Biochemist: The target is a DUF3848 domain-containing protein, with this sequence: MTKNEILNHKVWQKMQAELDSFISEFKTKPPGELIESAYELIYKQDILQSFDFDVDGNYPLTDEQAKALLSMKNPLDYLYQEWLDYDDSVLDTLRQSNDFAIDKQIERLKTRAEKEREVR

The starting binder is a nanobody: EVQLVESGGGLVQPGRSLTLSCAASGFDVYTYFTGWYRQAPGKQRELVAAIRSRSTLYADSVKGRFTISRDNAKNSIYLQMNSLRPEDTALYYCARVTKSRSGLFDIVWGQGTQVTVSS

Predicted complex (target, then binder):
């Protein structure tokens, strides 16, 4: 196996072990506490599966990316916490900013056209 | 507007099957955590099954008997309930769970559909 293939396999093993540990803890939780834990479990499963490590011949990480993840105690939890910090309203915020900026330019063009007519 | 509409509940005998449906509007069921919860009288609402993208999750009490599935074209999720027991009697809710900015979860619930398993 190449160095890259070994690194990818190590990341996969580490994240799978981390997920298995979380599943074991999840099973000990009272039913009334399961909403947040269910969200966390399904998203951690999705994060791990998103790499497609289990597809033959697929090594999705560069050496640098793999080493970065391996440097962490709990890389799967790191990716999950980064997901929680992701502002999933960014598209709405950008859309609003774009609309505002476009409206400003429309008004500038109208003002410039008026002033040019007044000069003459 | 986000809406979830459940259907398919009813009265059935133990050991029989039911299929619950949840039609979603205002969001894409593939992208978001969507699932089934149930509440029996005098009990807390509890997870039954959830689905997002390619991932599924089941409560231990229903594993092997219930199956969650999704039809992206109809923007709907389903709960196939086999080998029903009296303990499965509950009001079943479809839900979408998202993270809010305050670090809490935003949950959109359907109205619920009653499943009663009785001889």
């Amino acid at each position: 196996m190449t160095k890259n293939e070994i690194l990818n396999h190590k990341v996969w093993q580490k994240m799978q072990a981390e997920l298995d540990s979380f599943i074991s803890e999840f099973k000990t939780k009272p039913p009334g506490e399961l909403i947040e834990s269910a969200y966390e479990l399904i998203y951690k499963q999705d994060i791990l599966q998103s790499f497609d490590f289990d597809v033959d011949g697929n090594y999705p990480l560069t050496d640098e990316q793999a080493k970065a993840l391996l440097s962490m105690k709990n890389p799967l939890d790191y990716l999950y916490q980064e997901w929680l910090d992701y502002d999933d309203s960014v598209l709405d915020t950008l859309r609003q900013s774009n609309d505002f900026a476009i409206d400003k330019q429309i008004e500038r063009l109208k003002t410039r056209a008026e002033k040019e007519r007044e000069v003459r | 507007e986000v809406q979830l509409v459940e259907s398919g509940g009813g009265l059935v005998q133990p050991g029989r099957s039911l299929t619950l449906s949840c039609a979603a509007s205002g969001f894409d069921v593939y992208t978001y955590f969507t699932g089934w919860y149930r509440q029996a009288p005098g009990k807390q609402r509890e997870l039954v099954a959830a689905i997002r993208s390619r991932s599924t999750l089941y409560a231990d009490s229903v594993k092997g008997r219930f199956t969650i599935s999704r039809d992206n074209a109809k923007n709907s999720i389903y709960l196939q309930m086999n080998s029903l027991r009296p303990e499965d009697t509950a009001l079943y809710y479809c839900a979408r769970v998202t993270k809010s900015r305050s670090g809490l979860f935003d949950i959109v619930w359907g109205q619920g559909t009653q499943v009663t398993v009785s001889s």

All structures and binding changes here are computed predictions, unconfirmed by measurement.

Numbering sequentially along each chain, how should the binder variant F33V+F105A rank against the start?

Structural biologist: Below it, by prediction. The binder's F33, in CDR1, rests against target A38, Y39 and I42, while its F105, in CDR3, meets target E36 and Y39. With both rings gone, the variant cannot be placed reliably. Lost hydrophobic packing is a likely cause, though the mutations cannot be judged separately. The start remains the template, the best design so far.

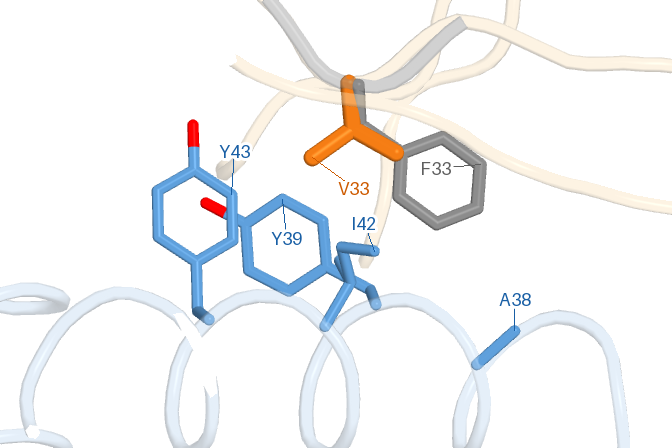
Binder F33V beside target A38, Y39, I42 and Y43, with the old side chain gray, the new one orange and target residues blue. These views use one predicted model apiece and draw its polar contacts as dashes; the text follows the consensus of the predictions, so the two can differ.

Biochemist: How does S55N bind compared with the template?

Structural biologist: It is predicted to bind more tightly, and becomes the template. In CDR2, asparagine keeps serine's hydrogen bonds to target D46 and Q49 but leans on Q45 instead of I42, which binder R52 and L57 now contact. The longer amide may fit this polar patch better.

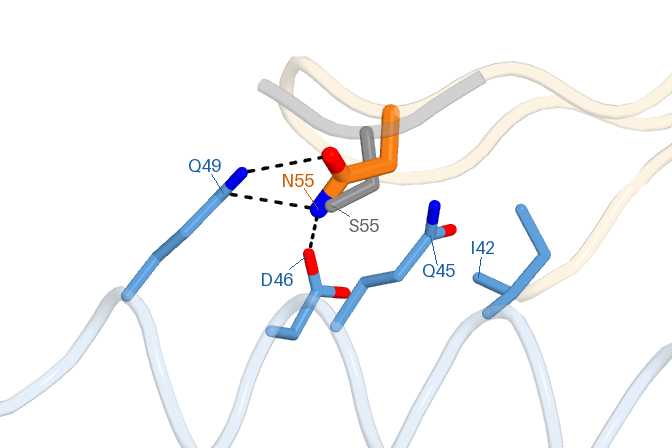
Binder S55N with target I42, Q45, D46 and Q49.

Biochemist: Does F105L make the association less stable?

Structural biologist: No, computed stability is about the same, and the template stays. Leucine still lies against target E36 and Y39, although binder V97 loses target I35. A sizeable aliphatic side chain seems adequate in this background.

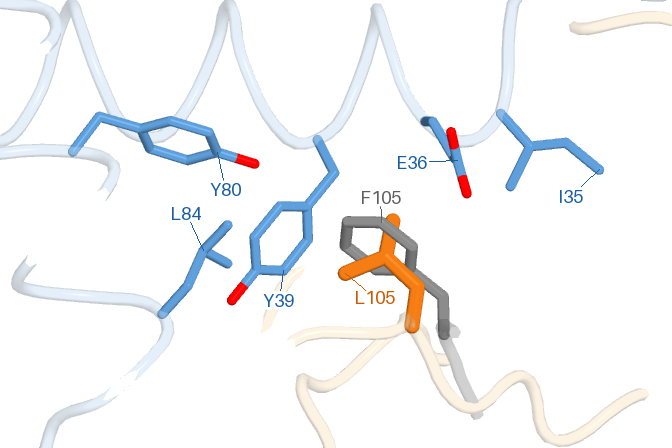
Binder F105L with target I35, E36, Y39, Y80 and L84.

Biochemist: If the binder carries F33G+R101T, does binding get stronger?

Structural biologist: No, it is predicted to weaken greatly, and no reliable binding geometry emerges. Glycine removes the ring that covers target A38, Y39 and I42, and may loosen CDR1. Binder R101, in CDR3, has no consistent partner at this stage, so I suspect F33G, but the pair does not isolate it.

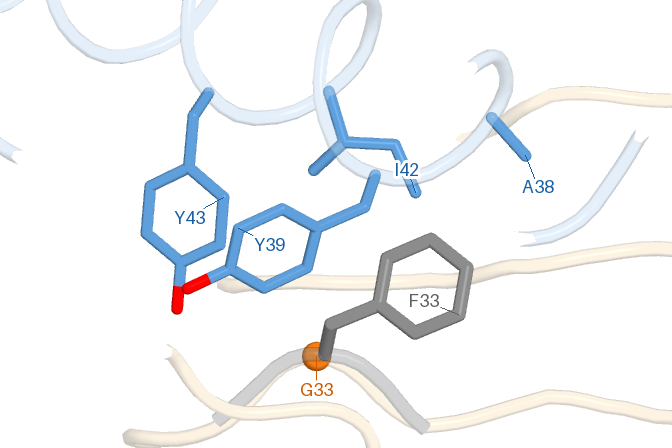
Binder F33G with target A38, Y39, I42 and Y43.

Biochemist: What is the expected outcome of K99S+F105R?

Structural biologist: Binding is likely much impaired, and the variant's position on the target is uncertain. In the template, CDR3's K99 hydrogen-bonds to the backbone of target W83 and Y86 and lies along W83, L84 and D88. Serine is probably too short for that, while arginine puts a charge where binder F105 offers a nonpolar face to target E36 and Y39. Either could contribute.

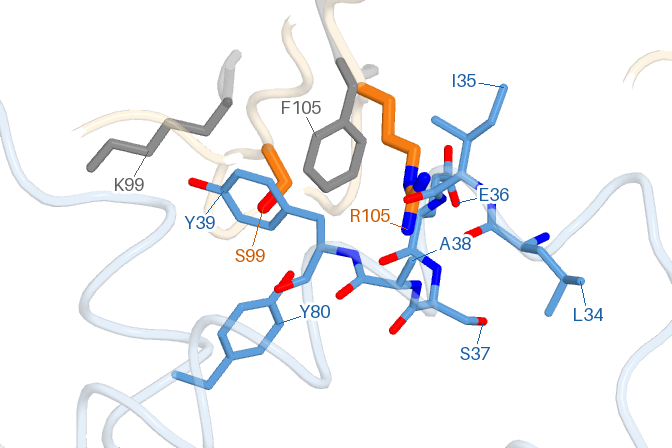
Binder K99S+F105R laid onto the earlier design's pose, with target L34, I35, E36, S37, A38, Y39 and Y80.

Biochemist: Where does Y32Q rank against the template?

Structural biologist: Above it in predicted binding, so it is carried forward. This CDR1 tyrosine only grazes target Y43, and glutamine makes no lasting contact. The contacts do not explain the gain.

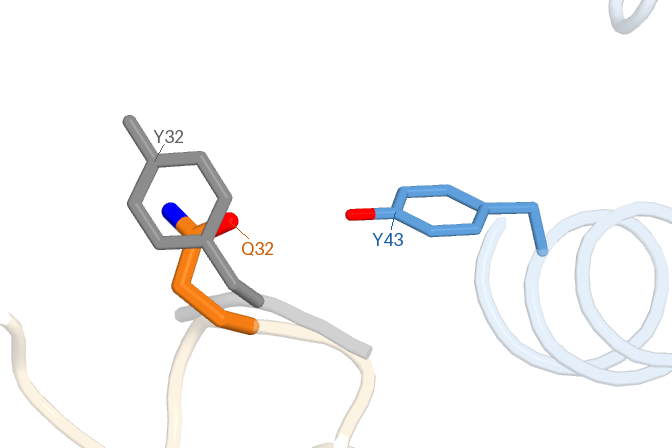
Binder Y32Q with target Y43.

Biochemist: Describe how L57M binds compared with the template.

Structural biologist: More weakly, according to the prediction, so leucine stays. Both side chains reach from CDR2 to target F26, A38, L41 and I42. With the partners unchanged, I can only infer that branched leucine fits this hydrophobic patch better than the more flexible methionine.

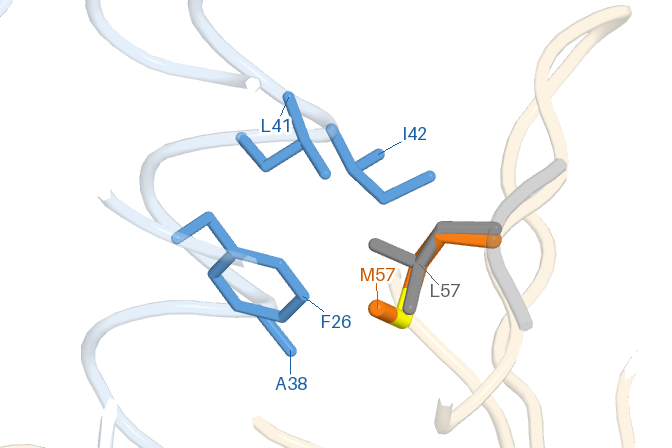
Binder L57M with target F26, A38, L41 and I42.

Biochemist: Does T31N+K99H destabilize the complex?

Structural biologist: No, the modelled association becomes more stable, and both mutations join the template. Lysine's hydrogen bonds to the backbone of target W83 and Y86 give way to a histidine that nestles against Y39 and L84, bonds to the L84 backbone and uses its own backbone to bond with D88. Binder T98 also gains target D88, and binder R54 gains a hydrogen bond to the target's Q49 backbone and a salt bridge to D52. In CDR1, N31 only brushes target Y43, D88 and L91, much as threonine brushes Y43. Histidine looks the likelier contributor, but it is not tested alone.

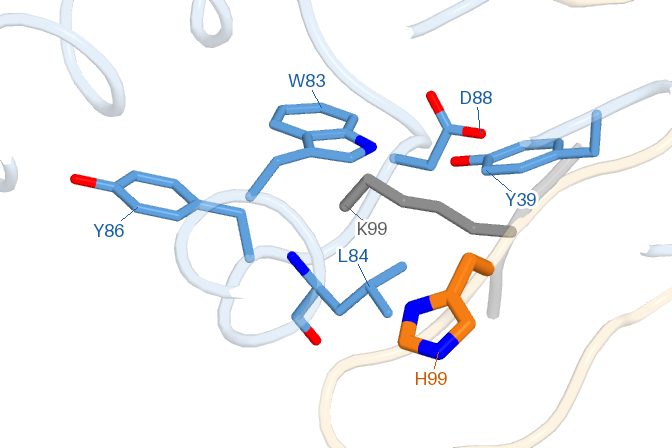
Binder K99H with target Y39, W83, L84, Y86 and D88.

Biochemist: Would S53R strengthen binding?

Structural biologist: No, predicted binding stays about the same, and the template is unchanged. Arginine might seem suited to target D46, but here this CDR2 residue only skims it, as serine does. Binder R54 gains packing against target Q49, to no clear benefit.

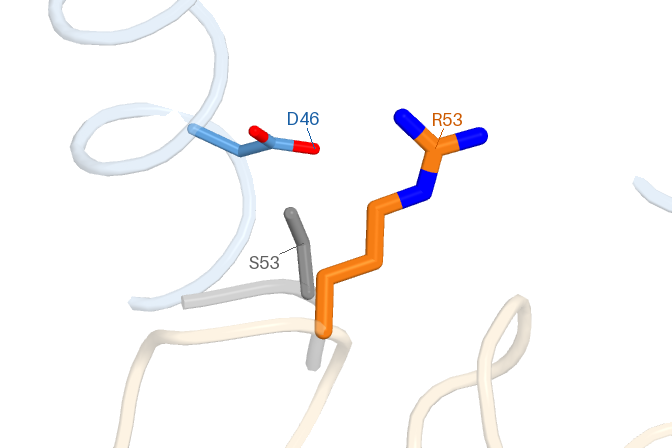
Binder S53R with target D46.

Biochemist: What do you expect from I107V?

Structural biologist: Binding is likely comparable, so it is not adopted. Valine is a carbon smaller but still reaches target I35 from CDR3. A new contact between binder framework Q44 and target G32 makes no evident difference.

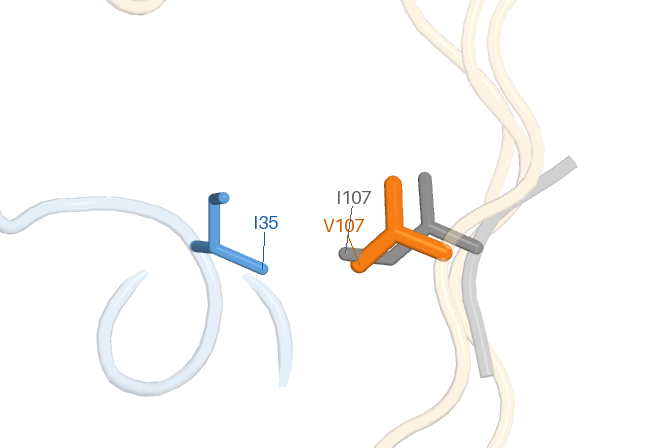
Binder I107V with target I35.

Biochemist: How should V29A be ranked?

Structural biologist: Level with the template in predicted binding, so valine stays. Neither side chain at this CDR1 position engages the target consistently, which fits a neutral result.

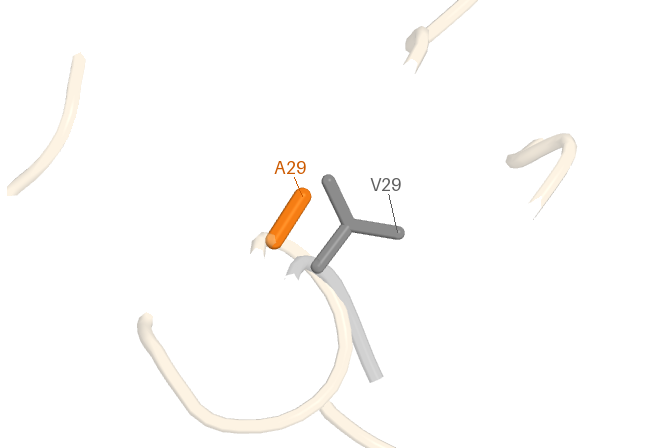
Binder V29A, with no target residue close enough to be drawn.

Biochemist: How does F105L bind when made on the current template?

Structural biologist: It is predicted to bind more weakly this time. Leucine again meets target E36 and Y39, and binder V97 again loses target I35. Now, however, binder H99 trades its hydrogen bond to the target's L84 backbone for bonds to Y39 and the W83 backbone, and binder N55 loses target Q45. Perhaps phenylalanine matters more once histidine shares target Y39 with it. It stays in the template.

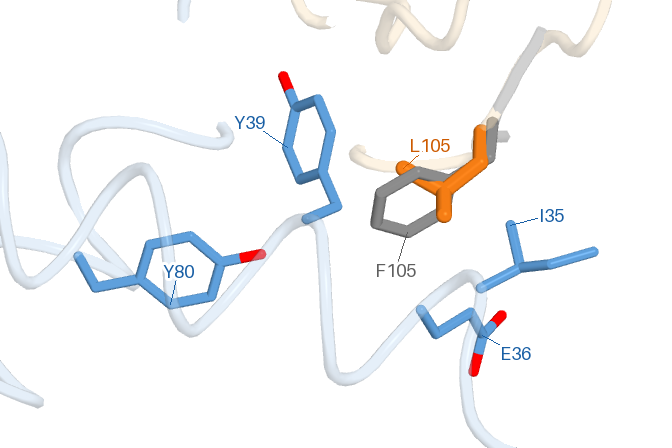
Binder F105L with target I35, E36, Y39 and Y80.

Biochemist: Does V97Y make the association less stable?

Structural biologist: Yes, far less stable in the prediction. This CDR3 valine sits against target I35 and Y39, whereas tyrosine keeps only I35. The site probably has room for a compact side chain but little for a large ring with a polar tip.

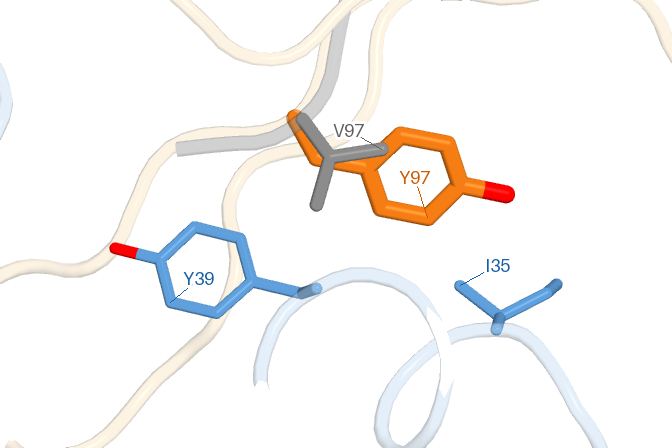
Binder V97Y with target I35 and Y39.

Biochemist: With R54E+N55S, does binding get stronger?

Structural biologist: No, it is computed to stay about the same, and the template stands. Binder R54's salt bridge to target D52 and hydrogen bond to the Q49 backbone disappear, leaving glutamate in marginal contact with D46 and Q49. Serine keeps the hydrogen bond to target D46 but loses Q45 and Q49. The contacts do not explain why these CDR2 losses cost so little.

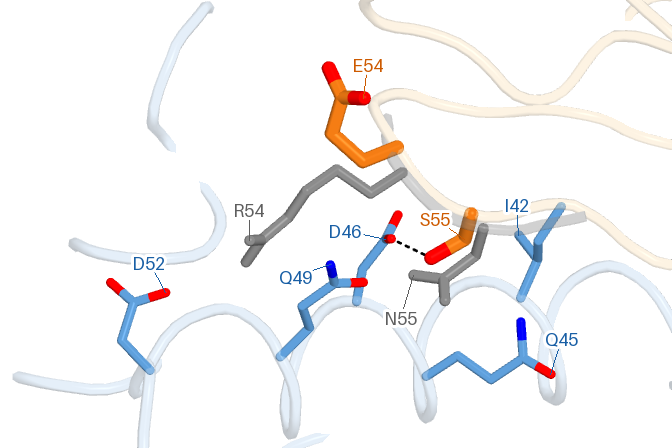
Binder R54E+N55S with target I42, Q45, D46, Q49 and D52.

Biochemist: What is the expected outcome of S53R+I107V?

Structural biologist: Binding is likely improved, and the pair enters the template. R53 now forms salt bridges with target D46 and D92, where serine hardly reaches D46, and V107 keeps target I35. The binder's framework also engages target E33: Y37 lies against it, and both Y37 and the backbone of R45 hydrogen-bond to its backbone. Each mutation alone is neutral on the same template, so the gain appears to need both, perhaps through a small shift in how the binder sits.

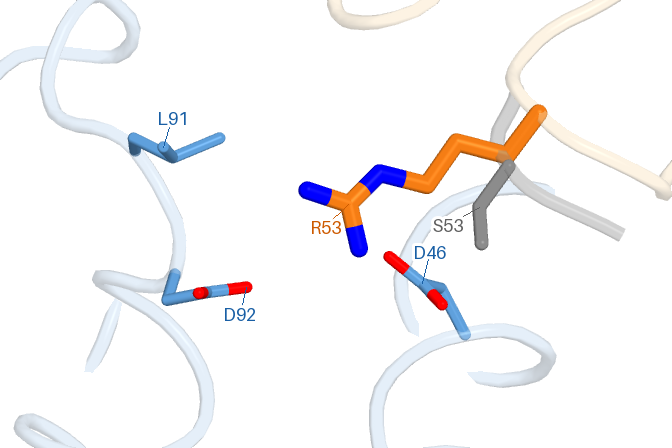
Binder S53R with target D46, L91 and D92.

Biochemist: Where does R52Q+H99L rank?

Structural biologist: Far below the template in predicted binding. In CDR2, glutamine still lies against target I42 and Y43, but loses arginine's hydrogen bond to Y43 and replaces the D46 salt bridge with a hydrogen bond. Leucine keeps target Y39 and L84 but none of histidine's hydrogen bonds to L84 and D88. The framework also loses part of its hold on target E33. Packing alone seems insufficient, though the loss cannot be assigned to either mutation.

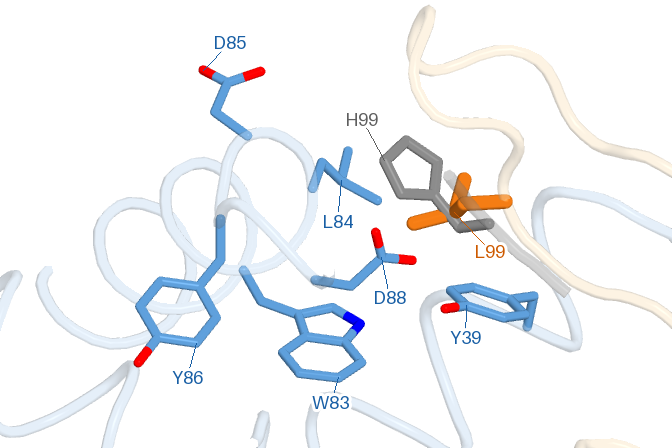
Binder H99L with target Y39, W83, L84, D85, Y86 and D88.

Biochemist: Describe how H99Y+S100K binds compared with the template.

Structural biologist: It is modelled to bind more weakly. Tyrosine, like leucine, retains target Y39 and L84 without histidine's hydrogen bonds. Binder S100 lightly contacts target L84, Y86 and D87, while lysine finds no regular partner despite the nearby acids. Binder T98 also loses target D88, and binder R101 loses its backbone hydrogen bond to target D87. Together, the mutations seem to unseat CDR3 from this target loop.

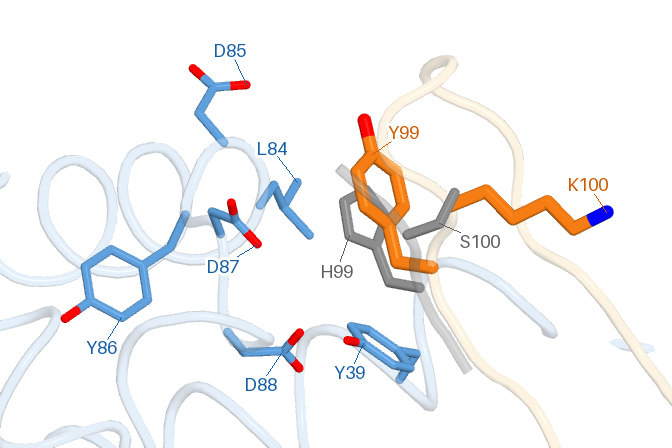
Binder H99Y+S100K with target Y39, L84, D85, Y86, D87 and D88.

Biochemist: Does R101Y make the complex less stable?

Structural biologist: Yes, predicted stability falls, so arginine stays. In this template it lies against target D85 and holds D87 through a salt bridge and a backbone hydrogen bond. Tyrosine merely rests against D87, and binder Y37 and L47 lose hydrogen bonds to the backbone of target E33 and G32, respectively. A positive charge probably suits this acidic loop better than a neutral ring.

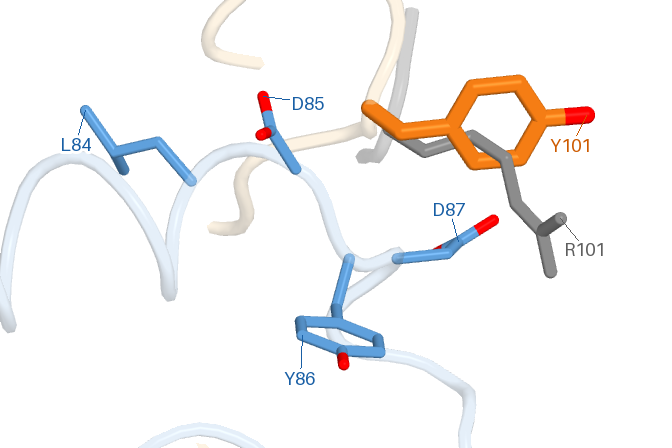
Binder R101Y with target L84, D85, Y86 and D87.

Biochemist: Which design is best overall?

Structural biologist: The one carrying T31N+Y32Q+S53R+S55N+K99H+I107V. It is predicted to bind far better than the start, with moderate confidence in the modelled interface. Its sequence is: EVQLVESGGGLVQPGRSLTLSCAASGFDVYNQFTGWYRQAPGKQRELVAAIRRRNTLYADSVKGRFTISRDNAKNSIYLQMNSLRPEDTALYYCARVTHSRSGLFDVVWGQGTQVTVSS

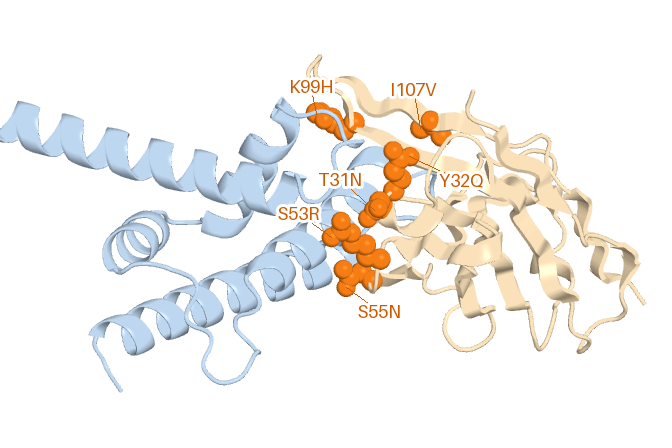
The whole final complex, with the target pale blue, the binder pale orange and side chains that differ from the start as orange spheres.

Biochemist: What does this target want from a binder?

Structural biologist: The predictions favor well-fitted hydrophobic side chains over the target's helical surface around I35, A38, Y39 and I42. On the binder, that means phenylalanine at 33 and 105, leucine at 57, and compact branched residues at 97 and 107.

Around that core, they favor positive charges and hydrogen bonds facing the target's acidic and polar groups. Binder R52 and R53 pair with target D46, and R53 also reaches D92, although it helps only alongside V107. Binder N55 bonds to target Q49, binder R101 pairs with target D87, and binder H99 combines packing with hydrogen bonds to target L84 and D88. The binder's framework Y37, R45 and L47 hold the target loop at G32 and E33. Glutamine is favored over tyrosine at binder position 32, for no evident structural reason.

The predictions argue against tyrosine at binder 97 or 101, methionine at 57, and leucine at 105 in the later background. They also disfavor shrinking F33 or replacing R52 or H99, though that evidence comes only from paired mutations. Because a mutation can fare differently as the rest of the binder changes, each is best judged in the design that will carry it.